How can a small helical protein grip a surface where exposed aromatic and aliphatic side chains lie among lysines and arginines? Covering the greasy groups excludes water, but any charge buried with them needs a partner. That is the problem posed by this site on a SufE family protein from Sessilibacter corallicola.

The target sequence: MKAESQFFDMSAVDINQLHQAKGWQQKYKLLLRWGKLIQPDCAIRIDDFKLNACEANTWVKCTKLLENSDPILTIRFDSESSVVKGLGILILYHCHEKSFEAVRDFDLDGLMTDLQLTSHLSPSRVNGFLSLWTAVKSFCKHH

The starting binder, with 64 residues: SIEGMSIEELEKSLKRFLDRYGRELAEEVKAGEITKQEGEDDFLEMLEVVPDMLQAHRERKARQ

The predicted pose of the binder on its target:
Amino acid sequence: MKAESQFFDMSAVDINQLHQAKGWQQKYKLLLRWGKLIQPDCAIRIDDFKLNACEANTWVKCTKLLENSDPILTIRFDSESSVVKGLGILILYHCHEKSFEAVRDFDLDGLMTDLQLTSHLSPSRVNGFLSLWTAVKSFCKHH
Amino acid sequence: SIEGMSIEELEKSLKRFLDRYGRELAEEVKAGEITKQEGEDDFLEMLEVVPDMLQAHRERKARQ
Repeated sequence: MKAESQFFDMSAVDINQLHQAKGWQQKYKLLLRWGKLIQPDCAIRIDDFKLNACEANTWVKCTKLLENSDPILTIRFDSESSVVKGLGILILYHCHEKSFEAVRDFDLDGLMTDLQLTSHLSPSRVNGFLSLWTAVKSFCKHH
Repeated sequence: SIEGMSIEELEKSLKRFLDRYGRELAEEVKAGEITKQEGEDDFLEMLEVVPDMLQAHRERKARQ
């Protein structure tokens, strides 16, 4: 019951552990386990929030909140792919409940290069993951 | 590094990894750190990643 109303508990995510992991195997082990924090969110499983470029069924809903006149991004995210959820943790960690300015300053391409993970992914995984990032950036640009 | 491997070397490395990963999950289940269902799910999720890596590597080699 509580799982559907709680989207992300990022306290279990230690991004330094990911950077310190040696090799792709340990990095994917961490990402897949952290991806389990993204529980099903049936309220956003509708076409309005669906990422059409993602081969796996994936949904995102962005909302702006004002905190002391500062726009803060909140993200609801769900996917039927464990890999997409695992990679999505990287975006949620850096963007969820962050200011629009922090989101615009986030360099996902640099992070993926530093982690050396994209060379291990099929084009469909990369495109699906990048479609999530594109949706987040577009929201912050237009709202 | 994966970039210097032949396809055959990568396949063998990934098979050894999956064997090791499966044993690690079995030990975590035995220790009560995860349930049997969680261990099975974790293995299947990793099993989904490995063929993707082989396909991506074949595509990189074909472009070279």

Every structure and outcome here is a computed prediction, and none has been tested in the laboratory. Each mutant is made from the running best and compared with it.

Would I regret ordering F17Y+Y21N, going by predicted binding? Probably; it gets far worse. In the binder's first helix, Phe17 packs against target Trp24 and Gln25, and Tyr21 against target Lys29. The mutant has no reliable pose, so either the added hydroxyl at 17 or the missing ring at 21 could be responsible.

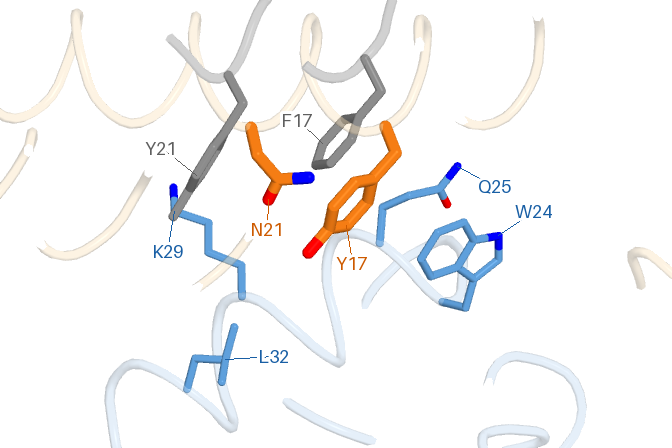
F17Y+Y21N near target Trp24, Gln25, Lys29 and Leu32, with old side chains gray, new ones orange and target residues blue. Each close-up shows one of several predicted models, with close polar atoms joined by dashes; the text goes by what most predictions agree on, which may be fewer bonds.

Is F17L+D52N predicted to enhance affinity, reduce it or leave it unchanged? To reduce it sharply, with no dependable pose. Leucine removes the ring beside target Trp24. Asp52, in the binder's second helix, hydrogen-bonds to target Ser122 and pairs with target Arg125; asparagine keeps its shape but lacks the charge for that salt bridge.

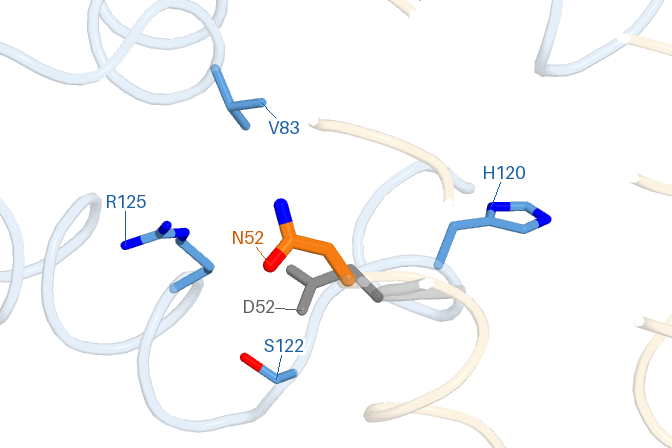
D52N near target Val83, His120, Ser122 and Arg125.

Which should bind more tightly, E24I+E48V or the running best? The running best, by a wide predicted margin. Binder Glu24 pairs with target Lys29, while binder Glu48 lies against target Val83 and pairs with Arg125. The mutant cannot be placed confidently, plausibly because neither hydrocarbon replacement can complement a positive charge.

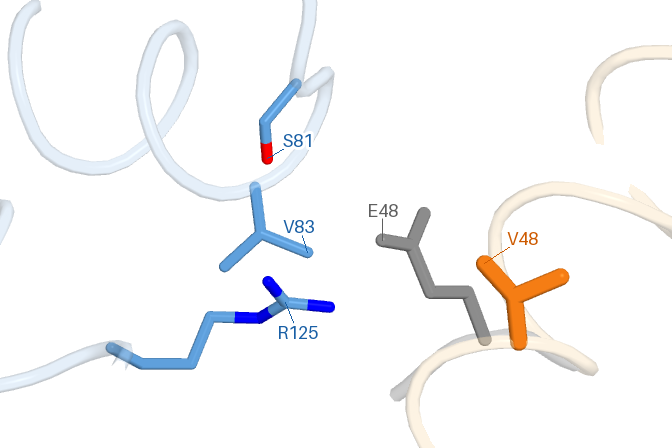
E48V, laid onto the earlier design's pose, near target Ser81, Val83 and Arg125.

Would ordering A56I+E59L be cause for regret? Probably; predicted binding is worse. Late in the second helix, binder Ala56 and Glu59 touch target Leu121 and Pro123, respectively. Isoleucine may crowd that loop, though the uncertain pose leaves this a guess.

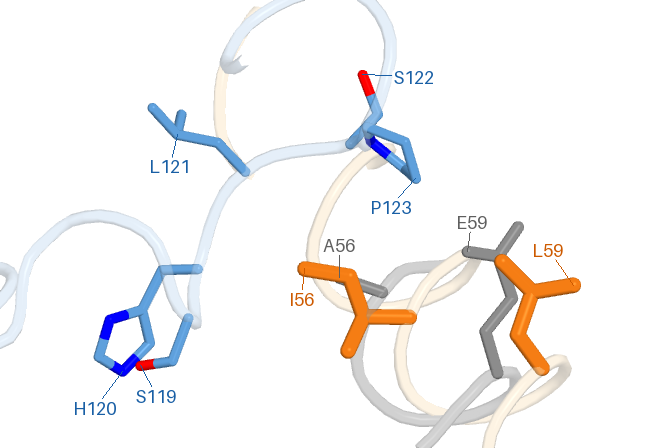
A56I+E59L beside the target loop from Ser119 to Pro123.

How would you classify the predicted effect of Y21Q+M53Y? Affinity-reducing, without a trustworthy pose. Glutamine removes the binder ring resting on target Lys29. Binder Met53 fits against target Trp24, Tyr28 and His120, where a rigid tyrosine may settle less easily than a flexible methionine.

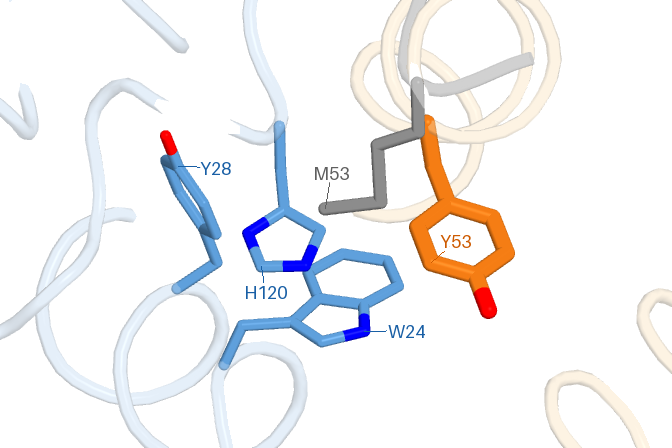
M53Y near target Trp24, Tyr28 and His120.

Between D42L+F43H and the running best, which has the stronger predicted binding? The mutant, which becomes the running best. In the second helix, Asp42 forms salt bridges with target Arg33 and Lys36; Leu42 instead packs against them, and their long hydrocarbon stems offer a plausible seat. Binder Asp41 takes over the pairing with Lys36, and binder Phe17 reaches target Lys29, although binder Val49 leaves target Tyr28. Position 43 makes no steady contact before or after, but its contribution cannot be excluded.

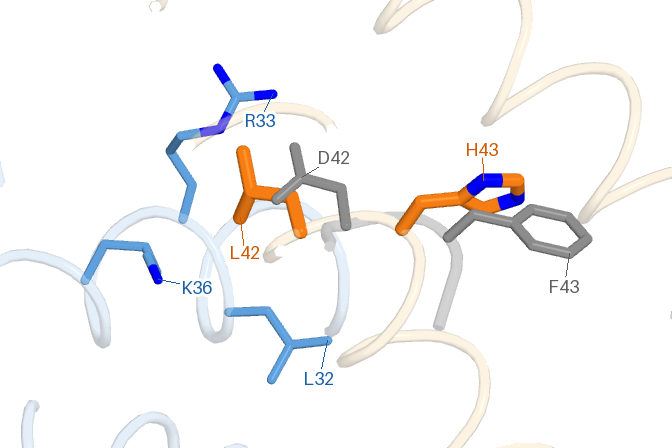
D42L+F43H near target Leu32, Arg33 and Lys36.

Is F17Y+L42N an order I would regret? Not really; predicted binding is about the same, and the running best stays. Binder Tyr17 keeps target Trp24 and Gln25 but loses Lys29. Binder Asn42 trades packing for a hydrogen bond to target Lys36, while the Asp41 salt bridge disappears. Position 42 can apparently be polar, and the tolerance of Tyr17 casts suspicion on Y21N in the first mutant.

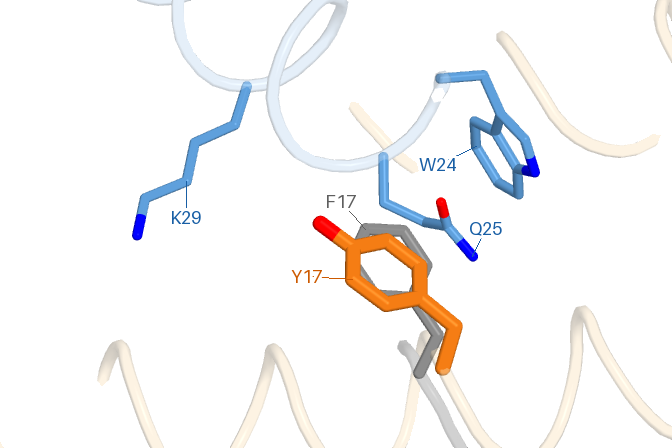
F17Y near target Trp24, Gln25 and Lys29.

Does E28D+M46E count as enhancing, reducing or neutral for predicted affinity? Strongly reducing, and no convincing pose emerges. Aspartate shortens the binder side chain that reaches target Arg33. Binder Met46 packs against target Tyr28, Lys29 and Leu32, so glutamate there may bury a charge in largely greasy surroundings.

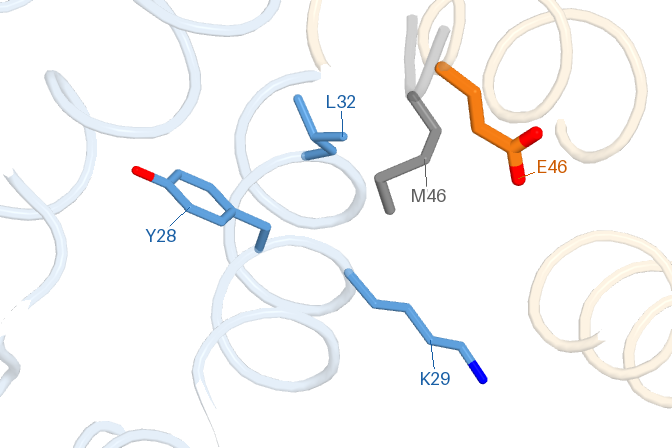
M46E near target Tyr28, Lys29 and Leu32.

Which is expected to hold the target more tightly, D41E+L42I or the running best? The running best, by far. Binder Asp41 pairs with target Lys36, and Leu42 packs on target Arg33 and Lys36. Both substitutions preserve chemistry, yet the pose becomes unreliable. Glutamate's extra length or isoleucine's branching near the backbone may fit poorly.

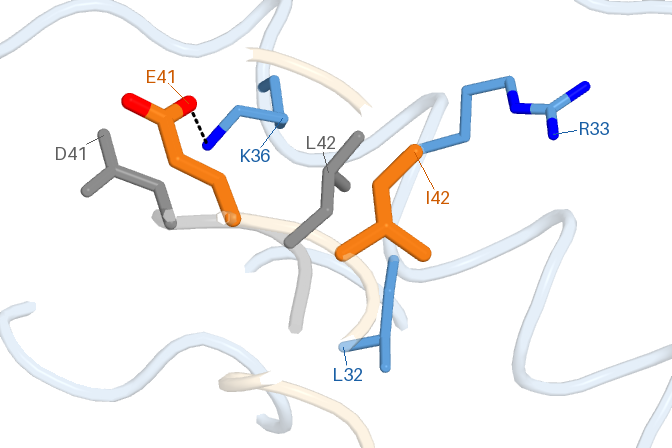
D41E+L42I near target Leu32, Arg33 and Lys36.

Would I be sorry to have ordered E45G+Q55F? No, predicted binding improves greatly, and this becomes the running best. Binder Glu45 pairs with target Lys36 and hydrogen-bonds to Ser82, whereas Gly45 only grazes Leu32, Ser82 and Val83. Binder Gln55 has no steady contact, but Phe55 packs on target Ser122 and Pro123. Binder Asp41, Leu42 and Glu48 gain packing against target Lys36, Leu32 and Ser81, respectively. Removing bulk may let the second helix settle closer while the ring covers the loop, but their contributions cannot be separated.

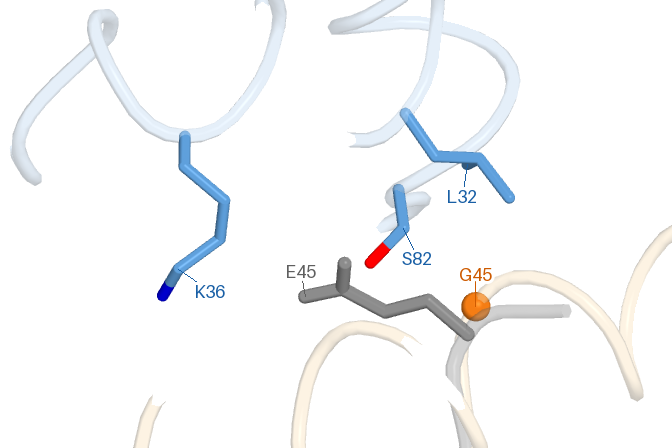
E45G near target Leu32, Lys36 and Ser82.

What does M53I+E59I do to predicted affinity: raise it, lower it or neither? Neither, so it is not carried forward. Binder Ile53 preserves methionine's packing on target Trp24 and His120. Binder Ile59 touches target Pro123, where Glu59 now has no steady contact, without evident net benefit.

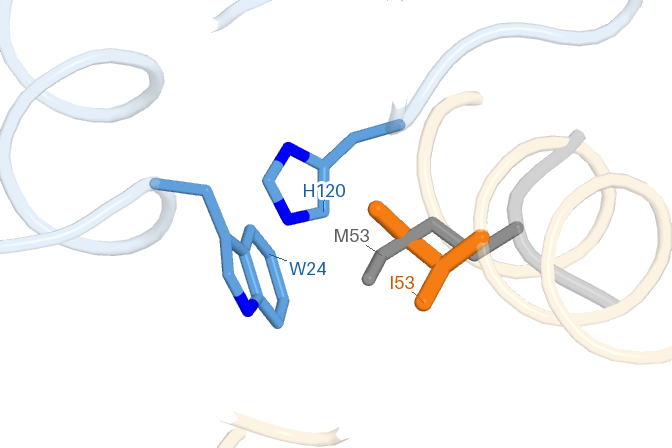
M53I near target Trp24 and His120.

Compare E24L+D41T with the running best: which is modelled as the tighter binder? The running best, by a large margin. Binder Leu24 scarcely reaches target Lys29, and binder Thr41 only packs on target Lys36, so both salt bridges vanish. Binder Glu28 also loses target Arg33, and Phe17 and Met46 lose target Lys29. The acids may help align the binder along this basic helix.

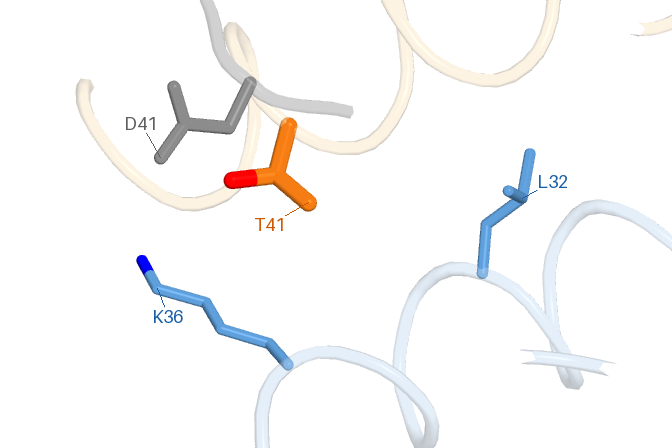
D41T near target Leu32 and Lys36.

Might I regret an order for L42S+M53I? Probably; predicted binding falls steeply. Binder Leu42 covers target Leu32, Arg33 and Lys36, but serine merely brushes Leu32 and Lys36, and the neighboring Asp41 salt bridge breaks. Binder Ile53 keeps target Trp24 but loses His120. Since M53I is tolerated alongside E59I, the small serine is the likelier cause.

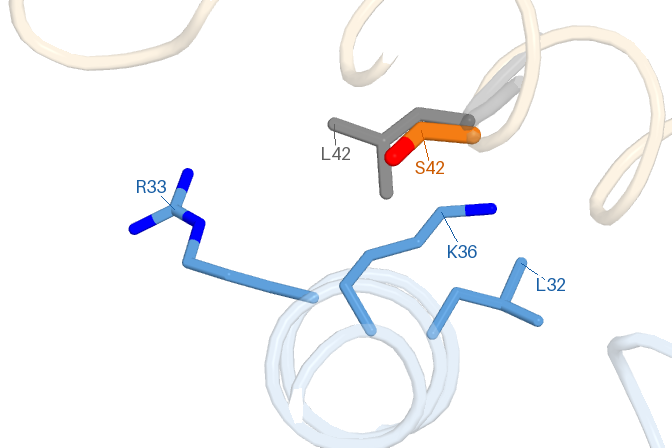
L42S near target Leu32, Arg33 and Lys36.

Should Y21Q+M53S be classed as affinity-enhancing, affinity-reducing or neutral? Strongly affinity-reducing in the prediction, with the pose in doubt. The binder again loses its ring against target Lys29, and serine is probably too short and polar to replace Met53 against target Trp24 and His120.

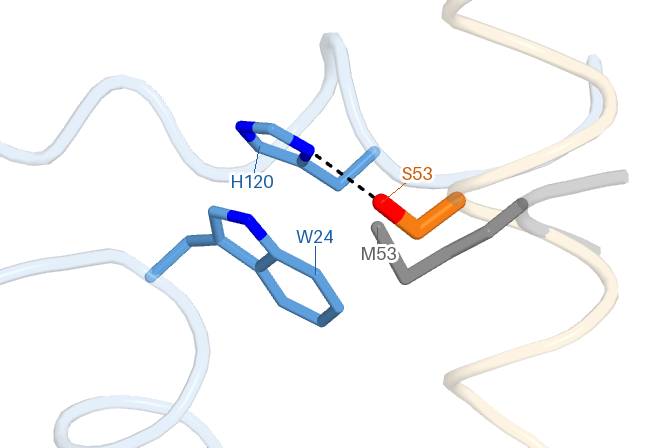
M53S near target Trp24 and His120.

Does the prediction favor F17D+D52S or the running best? The running best, overwhelmingly. Binder Asp17 hydrogen-bonds to target Gln25 but gives up the ring's contacts with Trp24 and Lys29. Binder Ser52 retains target Leu121 and hydrogen bonding to Ser122 but loses the Arg125 salt bridge, and binder Glu48 loses packing on target Ser82. Hydrogen bonds seem insufficient to offset these losses.

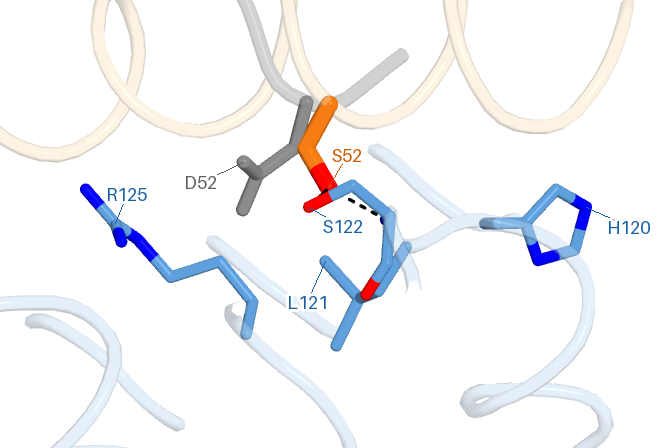
D52S near target His120, Leu121, Ser122 and Arg125.

Would R20S+P51L be a purchase to regret? No, it improves predicted binding and becomes the running best. Binder Arg20 only skims target Gln25, and Ser20, Pro51 and Leu51 make no steady contact. Binder Val49 gains target Val83 and Ala56 gains target Ser122, while Glu48 loses a hydrogen bond to the Val83 backbone. The effect may be indirect: replacing proline could regularize the second helix, and removing arginine could ease repulsion from a basic surface.

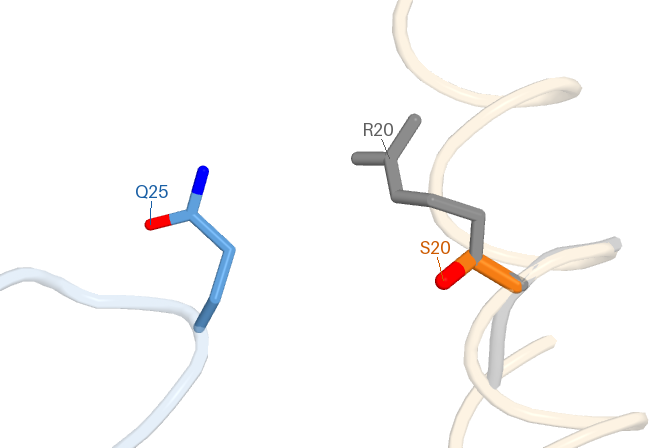
R20S near target Gln25.

Is the expected effect of L42Q+E48F on affinity positive, negative or neutral? Negative. Binder Gln42 keeps leucine's packing on target Leu32 and Arg33 and adds hydrogen bonds to their backbone. Binder Phe48, however, hardly touches target Val83, surrendering glutamate's hydrogen bonds to Ser81 and the Ser82 backbone and its Arg125 salt bridge. Position 48 therefore looks the likelier source of the decline.

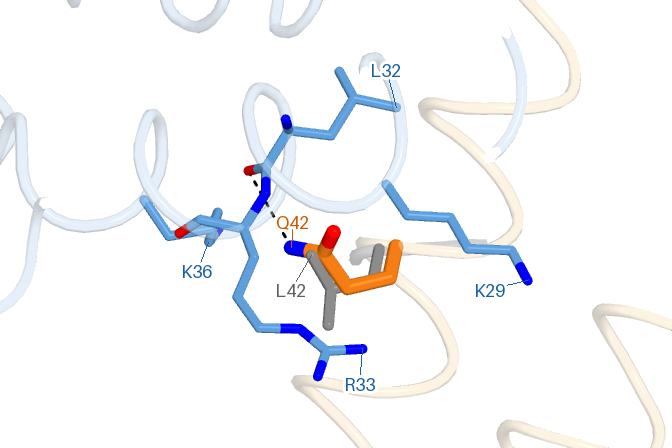
L42Q near target Lys29, Leu32, Arg33 and Lys36.

Which has the tighter predicted grip, F17E+E48R or the running best? The running best, by a long way. Binder Glu17 retains only target Gln25, losing Trp24 and Lys29. Binder Arg48 just grazes target Val83, loses glutamate's polar network and may be repelled by Arg125. Binder Asp41 also loses packing on target Lys36. New contacts from binder Glu38 to that lysine and from Val49 to target Trp24 do not compensate.

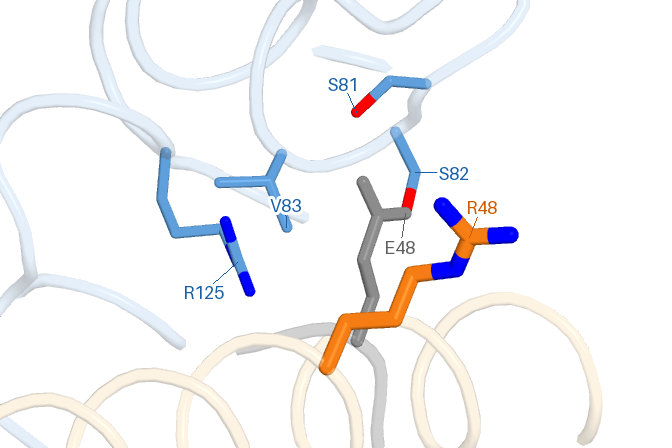
E48R near target Ser81, Ser82, Val83 and Arg125.

The best design overall carries R20S+D42L+F43H+E45G+P51L+Q55F. It is predicted to bind far better than the start, with a confidently modelled interface.

Its sequence: SIEGMSIEELEKSLKRFLDSYGRELAEEVKAGEITKQEGEDLHLGMLEVVLDMLFAHRERKARQ

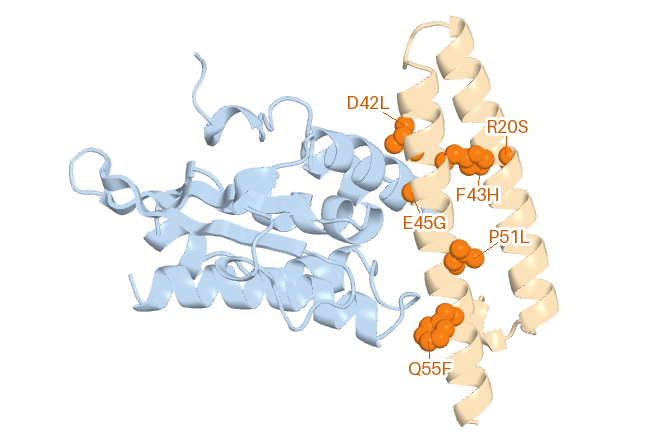
The final complex, with the target pale blue, the binder pale orange and side chains that differ from the start as orange spheres.

For this target, the predictions favor nonpolar packing flanked by acids, although paired substitutions make individual assignments tentative. The binder does best with aromatic rings at 17 and 21 against target Trp24 and Lys29, methionine at 46 against target Tyr28 and Leu32, and methionine or perhaps isoleucine at 53 against target Trp24 and His120. Leucine suits position 42, though asparagine can be tolerated. Binder Glu24, Glu28 and Asp41 complement target Lys29, Arg33 and Lys36, while binder Glu48 and Asp52 engage the target's Ser81, Ser122 and Arg125 region.

The predictions also favor glycine at binder position 45 together with phenylalanine at 55, and serine at 20 together with leucine at 51. They argue against charges at 17 or 46, serine at 42 or 53, removing the ring at 21, and stripping away the acids that face the target's lysines and arginines.